The starting design is a nanobody modelled against NADH-quinone oxidoreductase subunit F from Eubacteriales, possibly just one domain of that protein.

Target sequence: MVINVCIGSACHLKGSYDIIKIFEKLIEENKLSEKLSVKASFCLGNCVGAVSVKFDDKVYSVQPDTANEFFESVVREKVC

Starting nanobody: QVKLQESGGGLVQPGGSLRLSCASSVPVFSLELMGWYRQAPGKQRELVAGIDKYGPAVYADSVKGRFTISRDDAKNTVFLQMNSLTTEDTAVYYCNALYDRGRSIEQYWGQGTQVTVSS

In silico complex, binder last:
């Protein structure tokens, strides 16, 4: 499965990159590297204070300080 | 590992044009995302234009219609054509790339090139 982190013209690159690194660290720590990967792409949507994250054909709004909660509540439930 | 080198900055009058170049030490087509960012004194670095491997280019609202990002795979270079420049475009312009190594996305920055728009 893939977590796609979007980088848009209205989103700050630092926030998106921080989320990418948080997800990569959580994947490694939970030993999910064979089931789950992170990708980045540009997106054309509005990102008002949050970063768009696509997972399991759904789009979520994530911030660096909520990325861990998103991973535990949404991502882990789907890969287990 | 990936090295990015900007060139083409300088001093230009309002209404003028410049073309920035970002040379890559690796094939540009192997990079997932490339983009131009700028930082004016006292401001945060902001995305100006981005181009991904297969998708369309994206632009900040403040530069749409004036700036064009492009890539030249044969030259391993990404360009930013800047037209109708104003004093508000004065900044250091940075090239950025994201390289996907499979289990780690790596970010690379150039050293920057100064663009000064002044009468």
């Amino acid at each position: 499965m893939v977590i796609n982190v979007c980088i848009g013209s209205a989103c700050h690159l630092k926030g998106s990159y921080d989320i990418i690194k948080i997800f990569e660290k959580l994947i490694e720590e939970n030993k999910l590297s064979e089931k789950l990967s992170v990708k980045a792409s540009f997106c054309l949507g509005n990102c008002v204070g949050a970063v768009s994250v696509k997972f399991d054909d759904k789009v979520y709004s994530v911030q660096p300080d909520t990325a861990n909660e998103f991973f535990e509540s949404v991502v882990r439930e789907k890969v287990c | 590992q990936v090295k990015l080198q900007e060139s083409g900055g300088g001093l230009v009058q309002p209404g003028g044009s410049l073309r920035l170049s970002c040379a890559s030490s690796v094939p540009v087509f192997s990079l997932e995302l490339m983009g131009w960012y700028r930082q004016a004194p006292g401001k945060q670095r902001e995305l100006v234009a981005g181009i991904d491997k297969y998708g369309p280019a994206v632009y900040a609202d403040s530069v749409k219609g004036r700036f064009t990002i492009s890539r030249d795979d044969a030259k391993n270079t990404v360009f930013l054509q800047m037209n109708s420049l104003t004093t508000e475009d004065t900044a250091v312009y940075y090239c950025n790339a994201l390289y996907d190594r499979g289990r780690s996305i790596e970010q690379y920055w150039g050293q920057g090139t100064q663009v000064t728009v002044s009468s």

Numbering is sequential along each chain, with no antibody scheme. The binder's L33, L47 and V58 gather around target F42, on a strand, while framework residues Y37 and W109 meet target L13. CDR3 reaches from target I7 and K39 across to the helix bearing Y17, I20, K21 and E24.

Structures and outcomes are computed, not measured, so every statement about binding is a prediction from a modelled interface. Each trial is compared with the working design, the best one so far.

## Trial 1: R103N

Problem: Binder R103, in CDR3, rests against target S33 and forms a salt bridge with target E34. What does R103N do?

Solution: Computed binding holds level, and R103 stays. The asparagine only grazes target E24, so the salt bridge seems dispensable, as exposed ones often are.

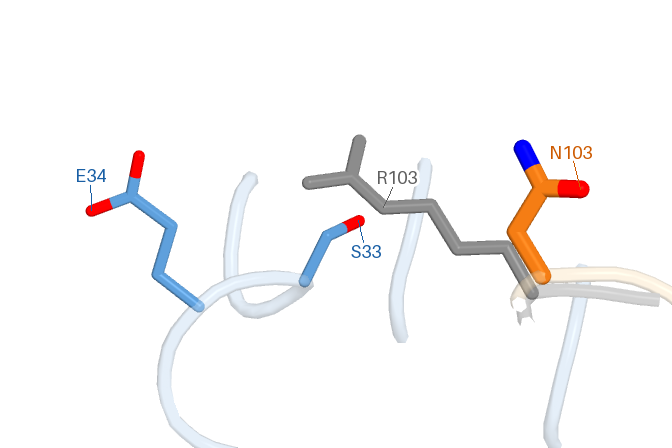
R103N near target S33 and E34, with the old side chain gray, the new one orange and target residues blue. Each close-up shows one of several predicted models, with close polar atoms joined by dashes; the text goes by what most predictions agree on, which may be fewer bonds.

## Trial 2: L98M

Problem: Binder L98, in CDR3, leans on target I7. How does L98M compare?

Solution: No real difference is predicted, and leucine is kept. Methionine also meets target I7, probably supplying a similar amount of nonpolar surface.

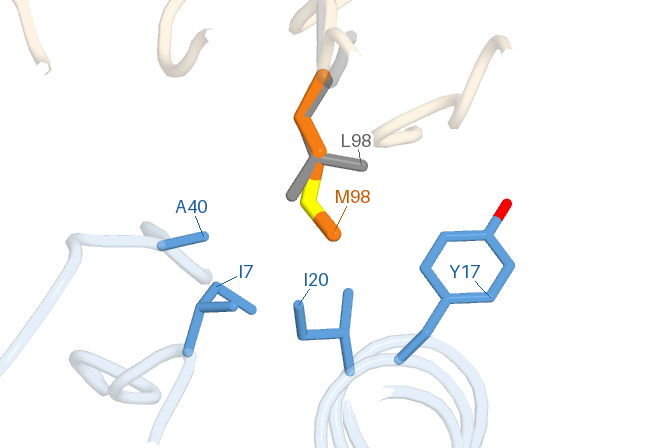
L98M with target I7, Y17, I20 and A40.

## Trial 3: G50K/D52S/S104E

Problem: In the binder's CDR2, G50 and D52 skim target F42, while S104 in CDR3 hydrogen-bonds to target K21. What follows from G50K/D52S/S104E?

Solution: Computed binding goes down sharply. The variant has no reliable placement on the target. Lysine may be too large for a glycine's space, but the three changes cannot be separated.

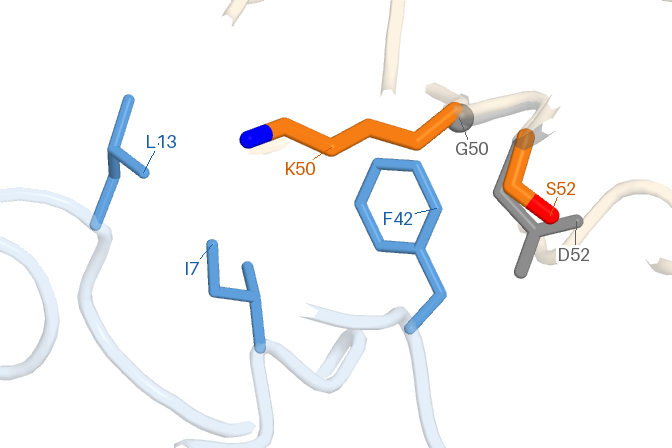
G50K/D52S near target I7, L13 and F42, with the variant laid onto the earlier pose.

## Trial 4: L33I/L98D

Problem: Binder L33, in CDR1, covers target A40, S41 and F42, and binder L98 touches target I7. How does L33I/L98D fare?

Solution: The predicted loss is large, and the model finds no convincing pose. Putting a charge against nonpolar target I7 is a plausible cause, though isoleucine's different branching could also matter.

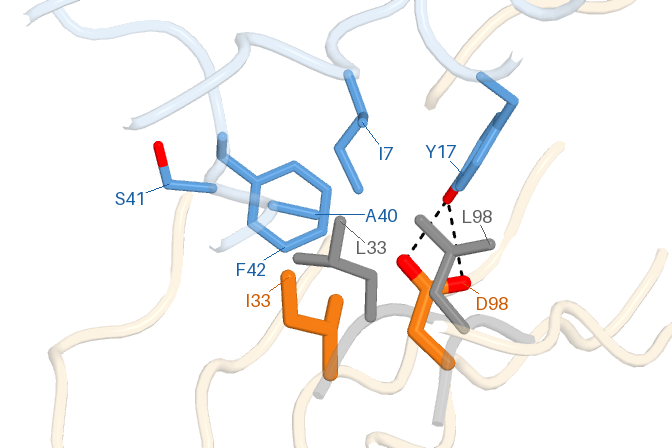
L33I/L98D with target I7, Y17, A40, S41 and F42.

## Trial 5: G50Q

Problem: Binder G50 makes only slight contact with target F42. What happens with G50Q alone?

Solution: It is expected to reduce affinity. The binding geometry becomes uncertain, which suggests there is little room for a long polar side chain here.

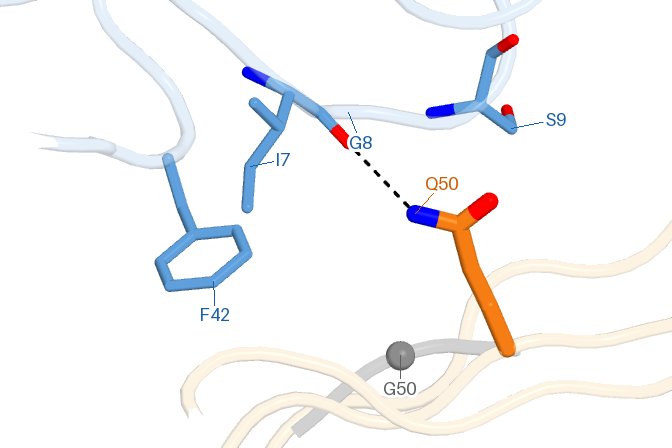
G50Q near target I7, G8, S9 and F42.

## Trial 6: S104R/Q107L

Problem: In CDR3, binder S104 hydrogen-bonds to target K21, and binder Q107 lies against target Y17. What is the effect of S104R/Q107L?

Solution: Predicted affinity is about the same, so neither change is adopted. Leucine keeps the contact with target Y17, arginine only brushes target E24, and binder I105 loses its backbone hydrogen bond to target Y17. The lost bonds may count for little, or the changes may offset each other.

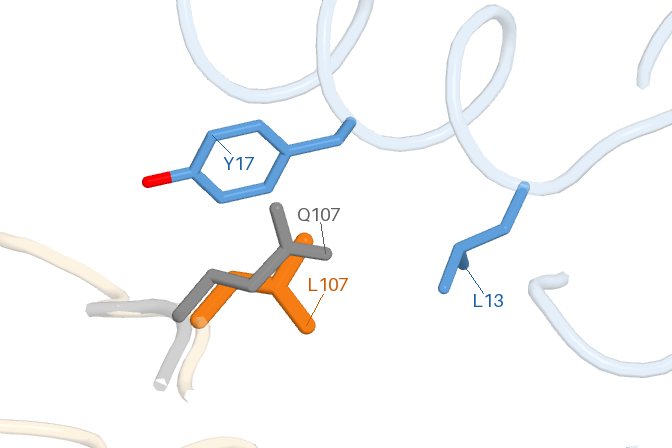
Q107L beside target L13 and Y17.

## Trial 7: G50D/L98D/I105F

Problem: Binder G50 borders target F42, and binder L98 meets target I7. Binder I105 nestles among target I20, V38 and K39, its backbone hydrogen-bonding to target Y17, K21 and E24. Where does G50D/L98D/I105F lead?

Solution: It leads to a large predicted loss, with no dependable pose. Two acids beside nonpolar residues are likely to be costly, and the phenylalanine cannot be judged in their company.

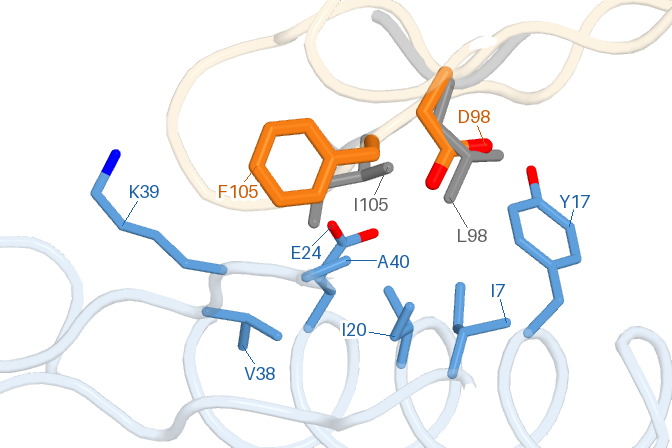
I105F and L98D near target I7, Y17, I20 and V38 to A40, with the variant laid onto the earlier pose.

## Trial 8: L98F/E106N

Problem: Binder L98 contacts target I7, while binder E106, also in CDR3, lightly touches target Y17 and K21. What does L98F/E106N do?

Solution: Computed binding goes up, and this becomes the working design. F98 spans target I7 and L13, and N106 hydrogen-bonds to target Y17 and K21. Binder L33 now reaches target I7, although binder I105 gives up its backbone bond to target Y17. Broader nonpolar coverage and the new hydrogen bonds could both contribute.

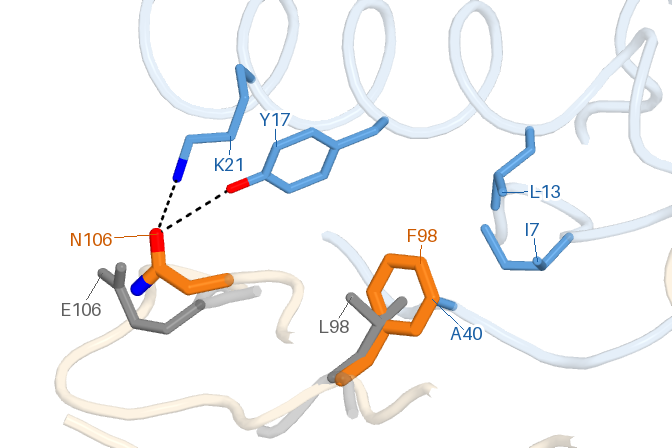
L98F/E106N with target I7, L13, Y17, K21 and A40.

## Trial 9: L33Q/I105T

Problem: Binder L33 lies over target I7 and A40 to F42, and binder I105's side chain meets target I20, V38 and K39. How does L33Q/I105T compare?

Solution: The pair is expected to reduce affinity greatly. Q33 hydrogen-bonds to the backbone of target A40 but loses target S41. T105 adds a hydrogen bond to target E24 and keeps target I20, but lets go of target V38 and K39. The extra bonds apparently do not repay the lost nonpolar packing.

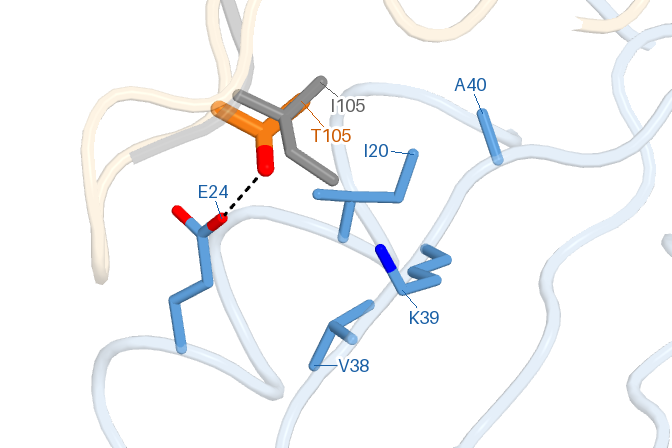
I105T with target I20, E24, V38, K39 and A40.

## Trial 10: S104W

Problem: Binder S104 hydrogen-bonds to target K21. What comes of S104W?

Solution: Computed binding goes down. Tryptophan trades that bond for contact with target E24 and E28, and binder F98 picks up target Y17. Arginine lost the same bond in trial 6 without a net cost, so the trouble may be a bulky ring on an acidic surface.

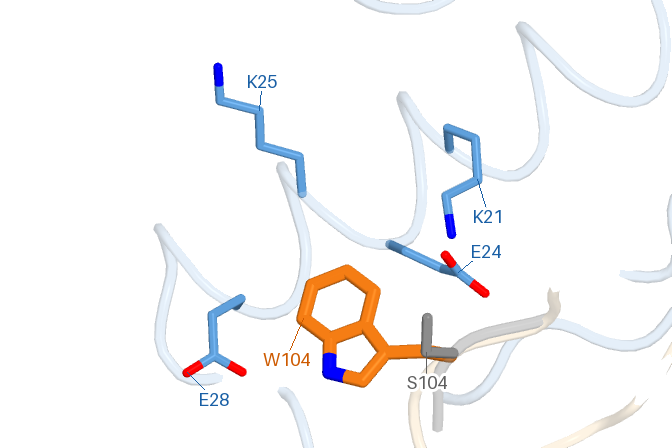
S104W near target K21, E24, K25 and E28.

## Trial 11: G35M/Q107L

Problem: Binder G35, in CDR1, just reaches target F42, and binder Q107 now rests on target L13 and Y17. What does G35M/Q107L bring?

Solution: It brings a predicted loss. L107 keeps both contacts, and binder F98 gains target Y17. M35 presses on target F42, but binder L47 loses that ring and binder N106 loses its bond to target Y17. Since Q107L appeared in an earlier neutral pair, crowding by methionine is the likelier cause.

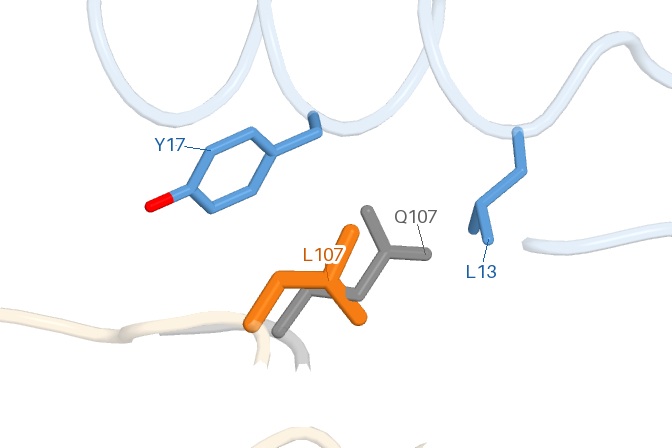
Q107L against target L13 and Y17.

## Trial 12: G35Q/D52G

Problem: Binder G35 and D52 both sit at the fringe of target F42. How does G35Q/D52G fare?

Solution: Predicted affinity falls steeply, and the complex cannot be modelled with confidence. Added bulk at position 35 may again be responsible, though glycine at 52 could also loosen CDR2.

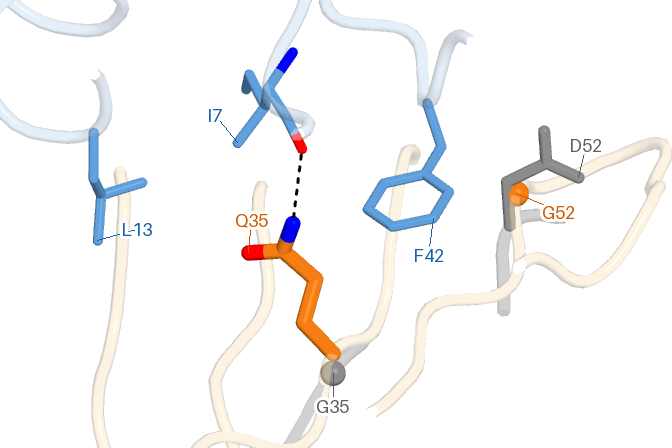
G35Q/D52G near target I7, L13 and F42.

## Trial 13: G35I/F98I/R103F

Problem: Binder G35 skims target F42, binder F98 covers target I7 and L13, and binder R103 touches target S33. What is the result of G35I/F98I/R103F?

Solution: Computed binding goes far down. I35 contacts target F42, but I98 merely grazes target A40, and F103 does the same with target E24. Binder D100 forms a salt bridge with target K39, while binder N106 loses its bond to target Y17. Uncovering target I7 and filling the space at binder position 35 are both plausible causes.

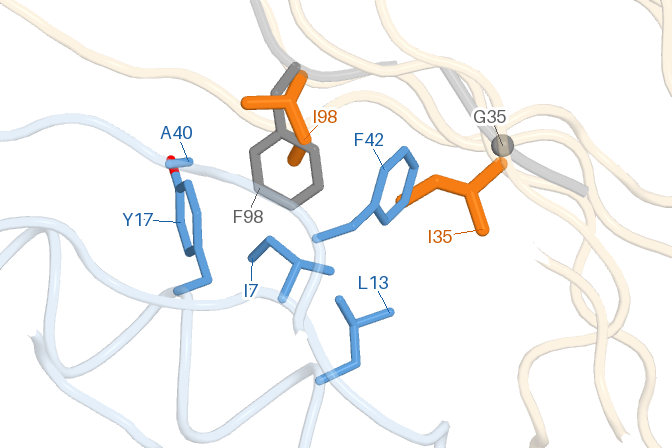
F98I and G35I with target I7, L13, Y17, A40 and F42.

## Trial 14: L33Q

Problem: Binder L33 sits against target I7, A40, S41 and F42. What does L33Q do by itself?

Solution: The change is expected to reduce affinity. Glutamine keeps those neighbors and hydrogen-bonds to the backbone of target A40, and binder R103 regains its salt bridge with target E34. Contacts alone do not explain the loss, but burying a polar amide in this nonpolar patch might. The deeper drop in trial 9 suggests I105T carried its own cost.

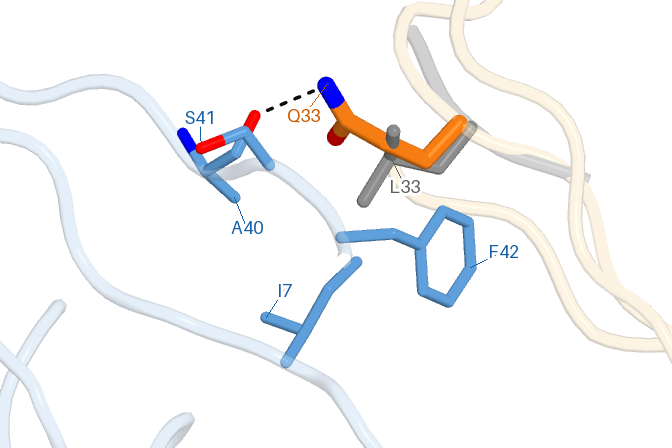
L33Q with target I7, A40, S41 and F42.

## Trial 15: D52E

Problem: Binder D52 has only glancing contact with target F42. What difference does D52E make?

Solution: The result is a predicted gain, and E52 joins the working design. Glutamate lies against target S41 and F42 and hydrogen-bonds to the latter's backbone. With the charge unchanged, the benefit probably comes from one extra methylene's reach.

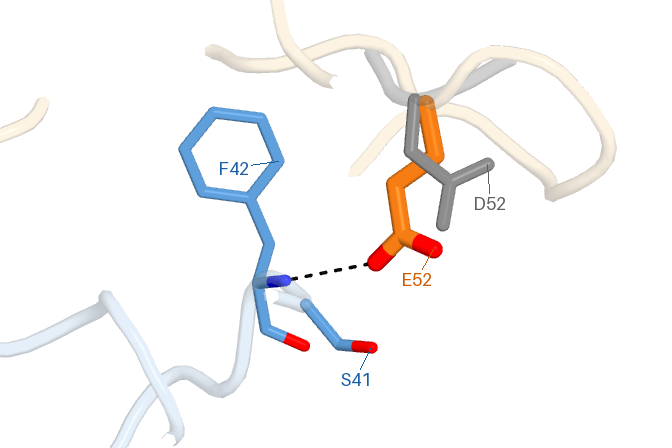
D52E beside target S41 and F42.

## Trial 16: L33Y/G50D/F98L

Problem: Binder L33 covers target I7 and A40 to F42, binder G50 borders target F42, and binder F98 spans target I7 and L13. What follows from L33Y/G50D/F98L?

Solution: A large loss is predicted, and the binder shifts. Y33 meets target H12, D50 hydrogen-bonds to target S9, and L98 touches target I7, H12 and Y17. Binder D100 pairs with target K39 and binder I105 reaches target A40, but binder L47 leaves target F42 and L44, and binder E52 leaves target S41. Extra bulk at 33 and 50 may push the nanobody off the strand.

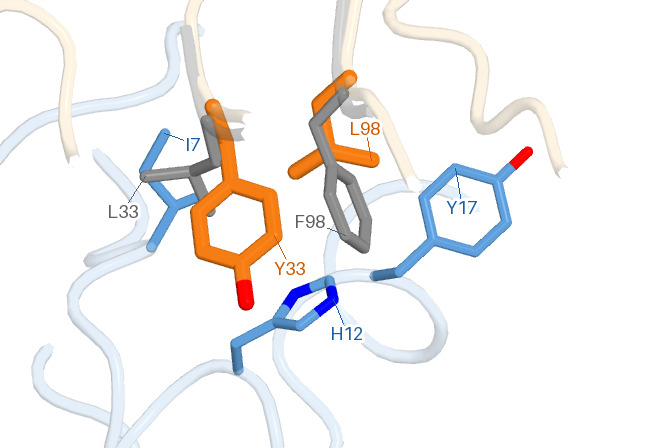
L33Y and F98L near target I7, H12 and Y17, with the old binder laid onto the new pose.

## Trial 17: N106I

Problem: Binder N106 hydrogen-bonds to target Y17 and K21. How does N106I compare?

Solution: Computed binding goes down. Isoleucine cannot make those side-chain bonds and hardly touches either residue, which suggests that the asparagine contributed to the predicted gain in trial 8.

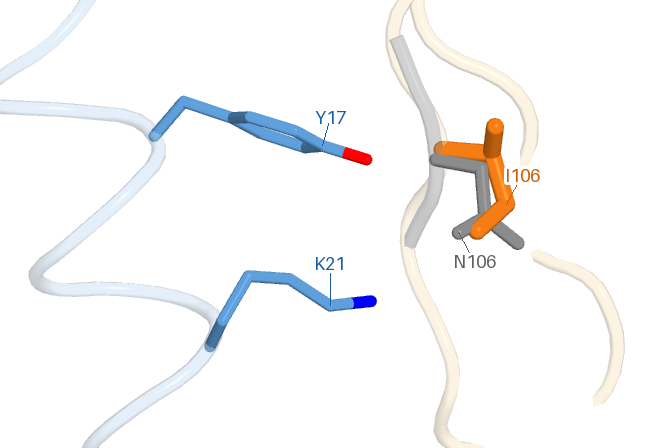
N106I beside target Y17 and K21.

## Trial 18: K53R/D100E/I105L

Problem: In the working design, binder K53 (CDR2) and D100 (CDR3) have no consistent target contact. Binder I105 meets target I20, V38 and K39, with backbone bonds to target K21 and E24. What does K53R/D100E/I105L do?

Solution: The set is expected to enhance affinity, and all three changes are carried forward. E100 forms a salt bridge with target K39, while R53 still has no regular partner. L105 keeps its predecessor's contacts except target V38, and binder F98 gains target Y17. Glutamate's longer reach is a plausible reason, but no change is tested alone.

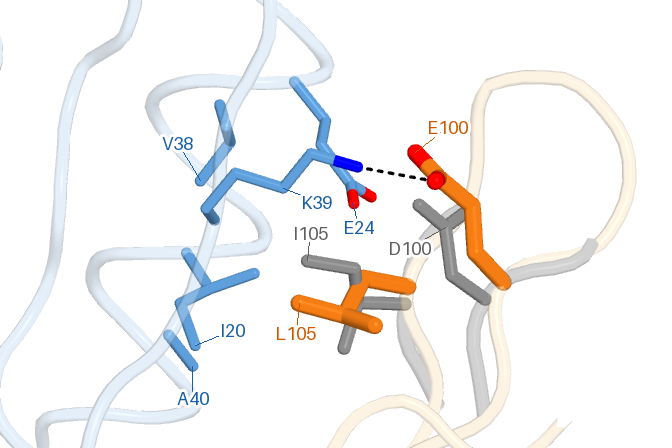
I105L and D100E with target I20, E24, V38, K39 and A40.

## The resulting design

The best design overall carries D52E/K53R/L98F/D100E/I105L/E106N. It shows a large predicted gain over the start, and its interface is modelled with moderate confidence.

Final nanobody: QVKLQESGGGLVQPGGSLRLSCASSVPVFSLELMGWYRQAPGKQRELVAGIERYGPAVYADSVKGRFTISRDDAKNTVFLQMNSLTTEDTAVYYCNAFYERGRSLNQYWGQGTQVTVSS

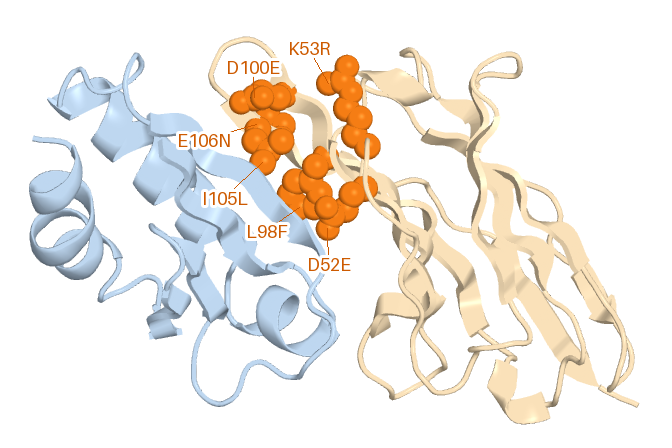
The whole final complex, with the target pale blue, the binder pale orange and side chains that differ from the start as orange spheres.

## What the target wants

Around target A40 to L44, the predictions favor nonpolar packing from binder L33, L47 and V58, plus a glutamate at 52 that reaches the backbone of target F42. They also favor keeping the glycines at binder 35 and 50. Every variant with a side chain at either loses computed binding, although only G50Q is tested alone.

In CDR3, the models favor a large nonpolar residue at 98, such as phenylalanine, over target I7 and Y17. Position 105 suits leucine or isoleucine against target I20, with its backbone bonded to target K21 and E24. Asparagine at 106 supplies hydrogen bonds to target Y17 and K21, and glutamate at 100 can pair with target K39. Binder positions 103 and 107 appear more tolerant.

The predictions argue against glutamine at binder 33, tryptophan at 104 and isoleucine at 106 and, less directly, against aspartate at 98 and threonine at 105. Added hydrogen bonds accompany predicted gains where the old residue made little contact, and predicted losses where they come at the expense of a well-packed nonpolar side chain.